The starting design was a 114-residue nanobody directed at a DUF433 domain-containing protein.

Target sequence: MARRSCYAEAVEETMTDQSLLERITAQAEIMDGKPVVRGTRLTVPFLLGLLAHGATVDEILEEYEGLTREDIQACLLFASRSLEQTSFLPSVREAI

Starting nanobody: QVQLVESGGGLVQVGGSLRLSCVVSGSRFSLLIVGWYRQAPGKRREMVADIDPFGNTDYAGSVKGRFTISRDNAKKTSYLQMNNVKPEDTGVYYCRLESSNDYWGQGTQVTVSS

Predicted starting complex, target first:
Amino acid sequence: MARRSCYAEAVEETMTDQSLLERITAQAEIMDGKPVVRGTRLTVPFLLGLLAHGATVDEILEEYEGLTREDIQACLLFASRSLEQTSFLPSVREAI
Amino acid sequence: QVQLVESGGGLVQVGGSLRLSCVVSGSRFSLLIVGWYRQAPGKRREMVADIDPFGNTDYAGSVKGRFTISRDNAKKTSYLQMNNVKPEDTGVYYCRLESSNDYWGQGTQVTVSS
Repeated sequence: MARRSCYAEAVEETMTDQSLLERITAQAEIMDGKPVVRGTRLTVPFLLGLLAHGATVDEILEEYEGLTREDIQACLLFASRSLEQTSFLPSVREAI
Repeated sequence: QVQLVESGGGLVQVGGSLRLSCVVSGSRFSLLIVGWYRQAPGKRREMVADIDPFGNTDYAGSVKGRFTISRDNAKKTSYLQMNNVKPEDTGVYYCRLESSNDYWGQGTQVTVSS
């Protein structure tokens, strides 16, 4: 569905998505260029890993002051967009 | 409030073994990276090992293969198993809990005697 880029809906979603994706940055001097939440050293894989292991968003925000719900949403969107741009077989190394 | 209490330090002979423990209270331990650091007299505190919520570990080169970090989330405890200790392992060992704020324990002394 998203790969085919629905017309008007994709435009609206893209503008909202652009606002969220701006919360994620990758700079070589920060965590070896891994995608992080802007202004932090918290990587997208780390935060998504917490969710995957059963942490709630509220629990994460409680322990990591300065993060917002939108930052977590940005991590999810970033991962979704990254997966749309790749073909892959399920990774056996995905588990921690 | 967050508290970290190290234990298990003491005198150990070169080539011997010692197990350090760090009990954490006042936090969601399972969401945080826990680490062990050490400081010899007159030197800066240095990282020894850490372990993230997913079980991934990292070690200083000087202890790799000899020390093992682990965690028990149910007991909110991290362990540092020190095997084949050397004189340069002497120092005060500190537990660290990494979140938006760094939390440190009081330290436990390890002394390696020849």

Residues are numbered sequentially along each chain, not by an antibody scheme. Every structure here, and every verdict on binding, was computed rather than measured.

The nanobody sat across two neighbouring patches. On an acidic one, its CDR1 residues R28, L31 and L32 met the target's E59, E62, E63 and Y64, while S100 of CDR3 reached the target's loop at Y64 and E65. On a largely hydrophobic helix face, the binder's I33, P53 and F54 covered the target's F46, G49, L50 and H53. This design was the first running best, and each mutant was built on the running best of the moment.

## Mutant 1: R28H

The binder's R28 formed salt bridges with target E59 and E62 and a backbone hydrogen bond to E63. My read on R28H was no real difference in predicted affinity, so it was not kept. Histidine retained the backbone bond, rested against E59 and E63, and hydrogen-bonded to E62, while binder L31 picked up target A55. The salt bridges were apparently replaceable.

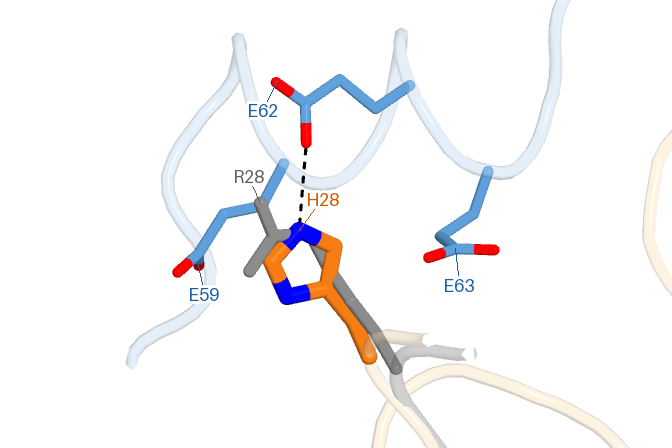
R28H beside target E59, E62 and E63, with the old side chain gray, the new one orange and target residues blue. The close-ups each come from a single predicted structure, whose polar contacts are dashed; the text goes by what most predictions agree on, which may be fewer bonds.

## Mutant 2: R28L

The same arginine, paired with target E59 and E62, became leucine. The R28L variant was predicted to engage the target less strongly than the running best, and was dropped. It could not be placed reliably, but leucine has no polar group to offer those glutamates, which probably mattered.

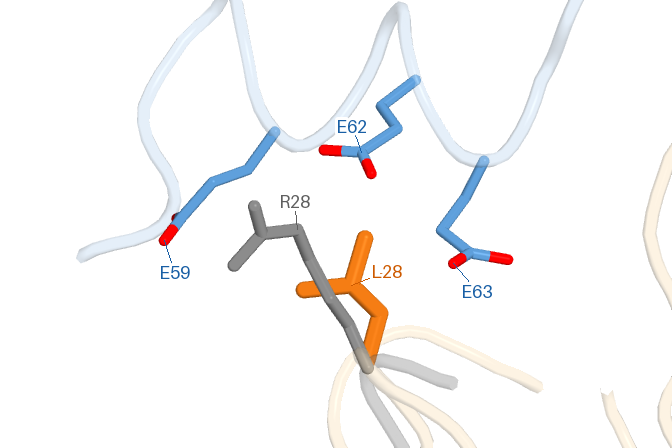
R28L with target E59, E62 and E63.

## Mutant 3: R28F+F54Y

R28 again gave up its glutamate partners, and CDR2's F54, which lay on target F46, G49, L50 and H53, gained a hydroxyl. Against the running best, R28F+F54Y lost heavily on predicted binding. No dependable pose emerged. A nonpolar ring among acids or a hydroxyl on a greasy surface could each have been responsible.

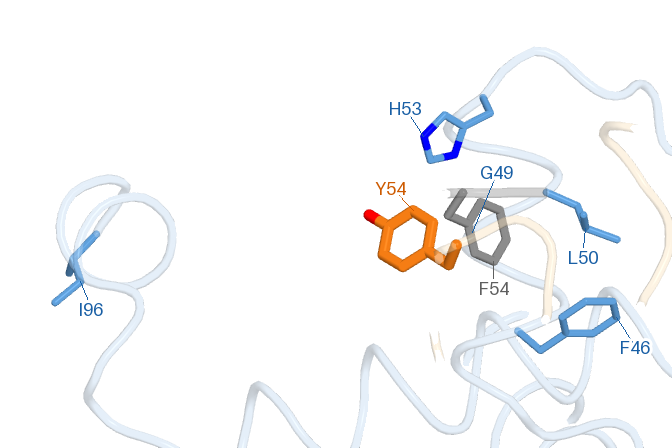
F54Y with target F46, G49, L50, H53 and I96.

## Mutant 4: L32A+S100M

The binder's L32 leaned on target E63 and Y64, and S100 touched Y64 and hydrogen-bonded to the E65 backbone. Together, L32A+S100M shifted predicted binding favorably and became the running best. A32 only grazed its neighbours, and M100 lay along Y64 and E65 without the hydrogen bond. Binder S27 and S99 gained hydrogen bonds to target E63, and L31 now contacted it too. Less bulk at 32 may have let the loops settle while methionine added nonpolar surface, but neither mutation was tested alone.

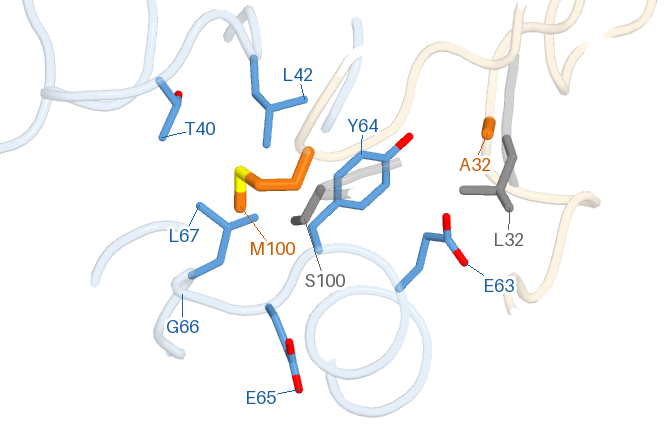
S100M and L32A with target T40, L42 and E63 through L67.

## Mutant 5: R28H+I33T

R28 still bridged to target E59 and E62, and CDR1's I33 rested on target F46. Predicted affinity went up for R28H+I33T, the new running best. H28 bonded to E62 as before, T33 scarcely reached F46, and binder S27 lost its bond to E63. The earlier tie for R28H hints that I33T helped, but the background had changed, and the contacts did not explain the gain.

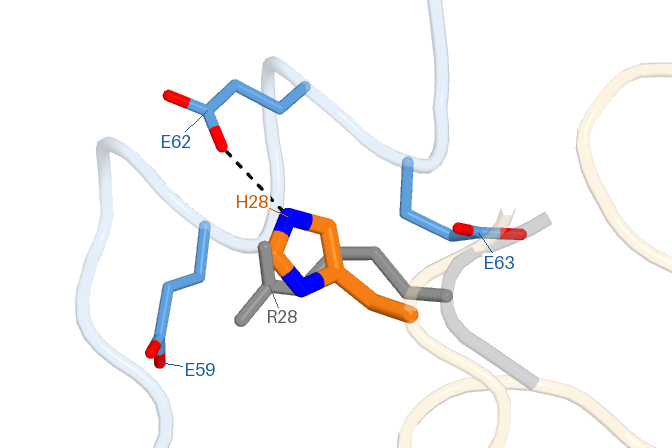
R28H with target E59, E62 and E63.

## Mutant 6: S27K

CDR1's S27 now only brushed target E63. I read S27K as a large loss in predicted affinity, and it was discarded. The model found no convincing placement. Lysine might seem suited to an acidic patch, but its length may have disturbed the loop beside H28.

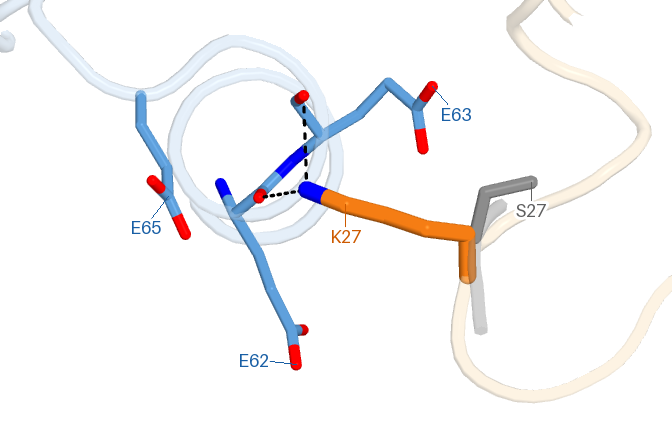
S27K with target E62, E63 and E65.

## Mutant 7: S99Y

CDR3's S99 was tucked against target E63 and Y64. The S99Y variant was expected to engage the target far less strongly than the running best. Its pose was uncertain, though a plausible reading is that a site fitting serine had no room for an aromatic ring.

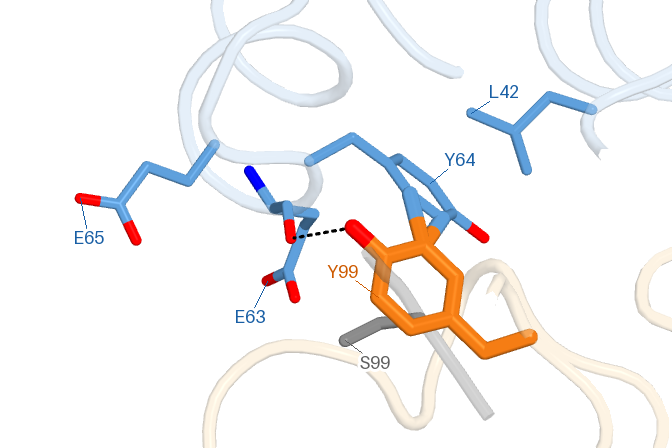
S99Y with target L42, E63, Y64 and E65.

## Mutant 8: D102S

CDR3's D102 made no lasting contact with the target. Against the running best, D102S won on predicted binding and was carried forward. Serine made no lasting contact either, so direct interactions did not explain the result. Removing a negative charge may have eased the approach to an acidic surface, or altered how CDR3 sat.

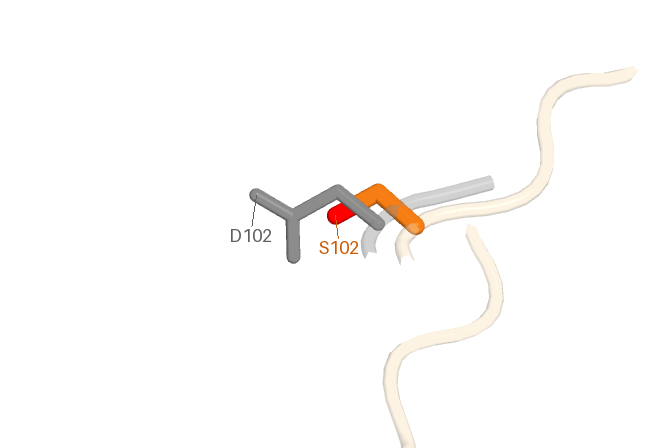
D102S, with no target residue close enough to draw.

## Mutant 9: T33I+N56D

Neither T33 nor CDR2's N56 touched the target consistently at this stage. Placed in the running best, T33I+N56D shifted predicted binding unfavorably and was set aside. Both new side chains also stayed clear, but the hydrogen bond to target E63 passed from binder S99 to S27. The restored isoleucine might have nudged the loops, or the added negative charge might have been unwelcome.

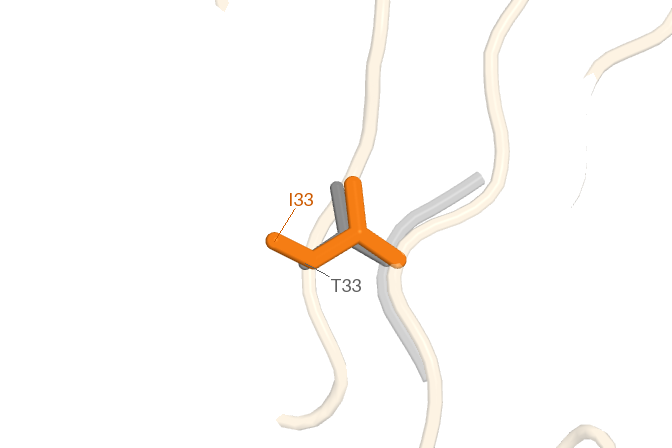
T33I, with no target residue close enough to draw.

## Mutant 10: A32H+M100R

The binder's A32 skimmed target E63 and Y64, and M100 lay against Y64, E65 and L67. Predicted affinity went down for A32H+M100R, so it was not kept. H32 hydrogen-bonded to E63 and Y64, while R100 moved to target T40 and G66 and bonded to the E65 backbone. Meanwhile binder H28 lost its bond to E62, and L31 lost target A55 and I60. The new polar bonds seemingly did not repay the lost contacts.

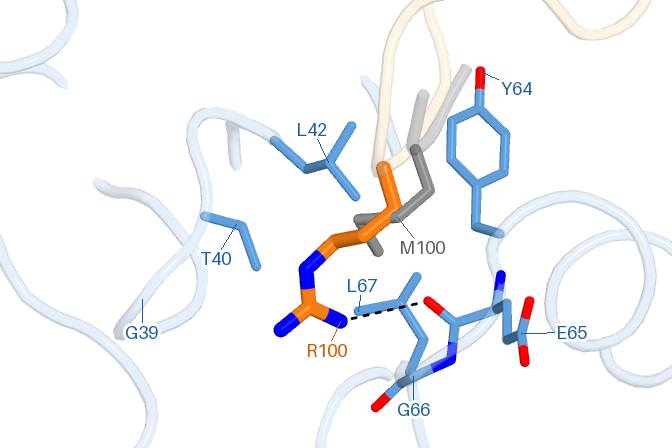
M100R with target G39, T40, L42 and Y64 through L67.

## Mutant 11: L31F+A32S

The binder's L31 nestled among target A55, E59, I60 and E63, with a backbone hydrogen bond to Y64, while A32 made only glancing contact. My read on L31F+A32S was a steep drop in predicted affinity, and it was rejected. No trustworthy pose was obtained. Phenylalanine may have fitted leucine's niche poorly, although serine's part could not be separated.

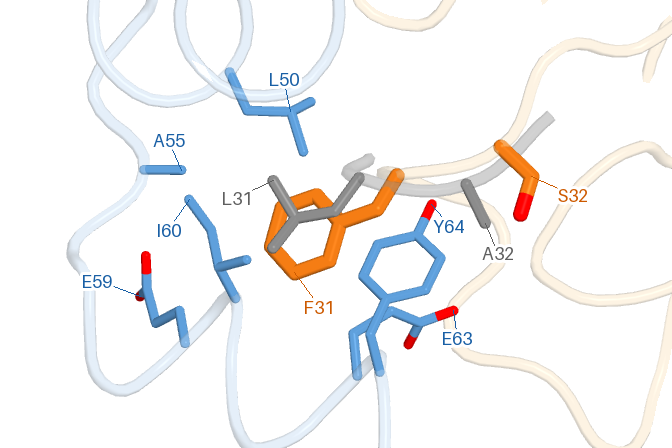
L31F and A32S with target L50, A55, E59, I60, E63 and Y64.

## Mutant 12: P53I

CDR2's P53 sat on target F46 and L50. The P53I variant was modelled as engaging the target much less strongly than the running best, and could not be positioned with confidence. Isoleucine is also hydrophobic, so proline's compact shape, or its hold on the loop that presents F54, was probably what counted.

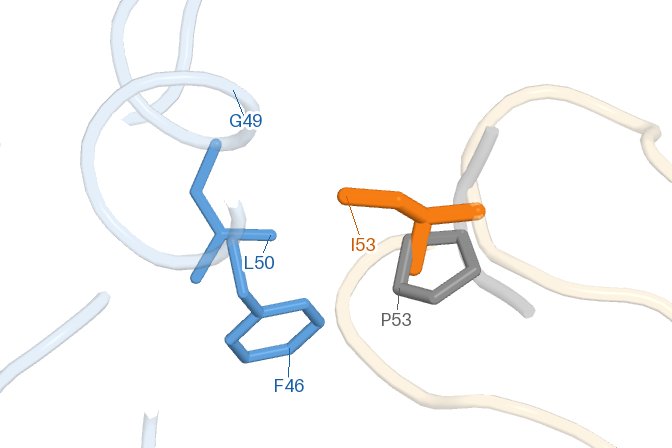
P53I with target F46, G49 and L50.

## Mutant 13: F54N

The binder's F54 spanned target F46, G49, L50 and H53. Against the running best, F54N lost by a wide margin in predicted binding. The complex had no well-defined pose. A glycine leaves an opening on a helix face that a flat ring can cover, and a small polar amide presumably could not.

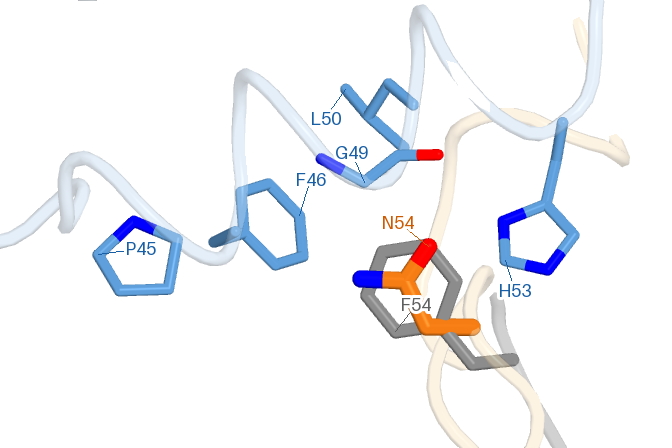
F54N with target P45, F46, G49, L50 and H53.

## Mutant 14: L97K

L97, at the base of CDR3, hardly reached target E63. Placed in the running best, L97K shifted predicted binding favorably and was adopted. The lysine formed a salt bridge with E63, the likely source of the gain. Unlike the lysine at 27, this one was seemingly well placed to deliver its charge.

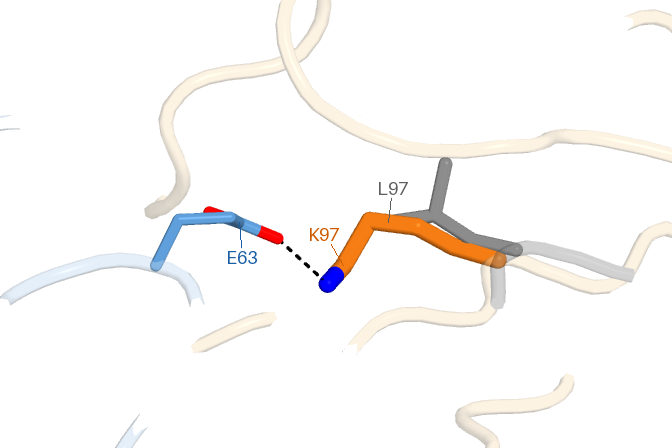
L97K with target E63.

## Mutant 15: H28K

The binder's H28 lay against target E59 and E63, hydrogen-bonding to E62 and, through the backbone, to E63. Predicted affinity fell with H28K, so histidine stayed. Lysine kept the backbone bond and bridged to E59, but missed E62. Arginine and histidine had both reached E62, suggesting that this contact mattered more than charge alone.

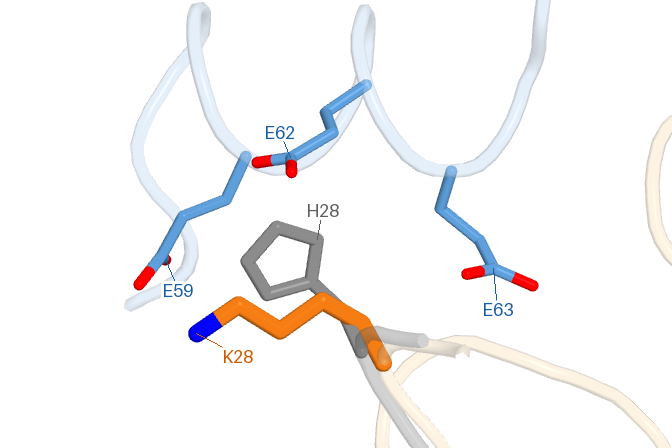
H28K with target E59, E62 and E63.

## Mutant 16: L31W+F54L

L31 filled its niche by target A55 and I60, and F54 covered the helix face from target F46 to H53. I read L31W+F54L as a large loss in predicted affinity, and it was dropped. W31 left I60 and E63 for target H53 and G54, though it added a hydrogen bond to E59. L54 retained only H53. Binder H28 lost its hold on target E63, and M100 lost target T40. Too much bulk at 31 and too little at 54 may both have contributed.

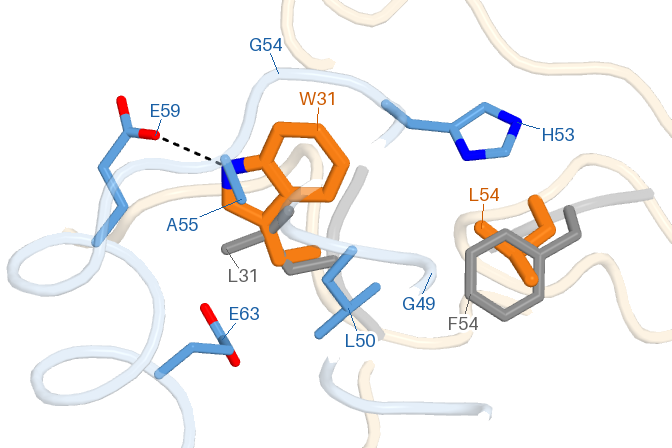
L31W and F54L with target G49, L50, H53, G54, A55, E59 and E63.

## Mutant 17: F54N

F54, still on target F46, G49, L50 and H53, again became asparagine, now with K97 in the binder. This variant was predicted to engage the target far less strongly than the running best. N54 hydrogen-bonded to H53 but abandoned the other residues. That bond was apparently a poor exchange for the ring's broad nonpolar contact.

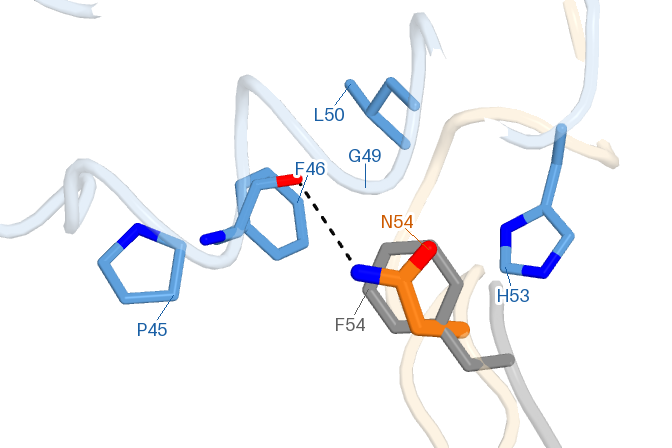
F54N with target P45, F46, G49, L50 and H53.

## Mutant 18: L31D+E98Y

L31 occupied its site beside target A55, E59, I60 and E63, and CDR3's E98 just brushed target Y64. Against the running best, L31D+E98Y lost heavily on predicted binding and was discarded. There was no reliable pose to inspect. Aspartate would put a negative charge in a partly nonpolar niche flanked by glutamates, a likely penalty, though E98Y may also have contributed.

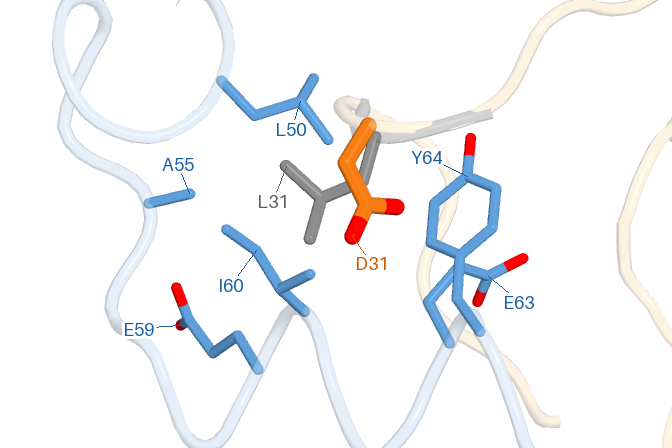
L31D, laid onto the earlier design's pose, with target L50, A55, E59, I60, E63 and Y64.

## What the target wants

The best design overall was mutant 14, carrying R28H+L32A+I33T+L97K+S100M+D102S. It had a confidently modelled interface and was predicted to bind far better than the start.

Final nanobody: QVQLVESGGGLVQVGGSLRLSCVVSGSHFSLATVGWYRQAPGKRREMVADIDPFGNTDYAGSVKGRFTISRDNAKKTSYLQMNNVKPEDTGVYYCRKESMNSYWGQGTQVTVSS

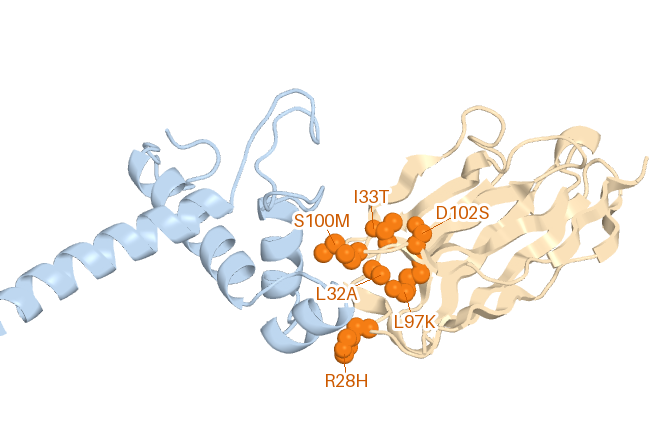
The final complex, with the target pale blue, the binder pale orange and the side chains that differ from the start as orange spheres.

On the target's hydrophobic helix face, the predictions favored a compact proline at binder position 53 against F46 and L50, and a phenylalanine at 54 lying over G49. Leucine at 31 suited the niche by target A55 and I60. Every mutant that changed one of these three fared far worse, although 31 was never changed alone.

On the acidic patch, they favored precisely placed polar groups: histidine or arginine at 28 to reach target E62, and lysine at 97 and a small serine at 99 converging on target E63. Methionine at 100 lay across target T40, L42, Y64, E65 and L67. It and the smaller residues at 32 and 33 were favored only as parts of paired mutations.

The predictions argued against a nonpolar residue at 28, lysine at 27, bulk at 99 and, more tentatively, acidic residues on the binder, even ones that did not touch the target. Above all, they discouraged trading well-fitted nonpolar contacts for extra hydrogen bonds.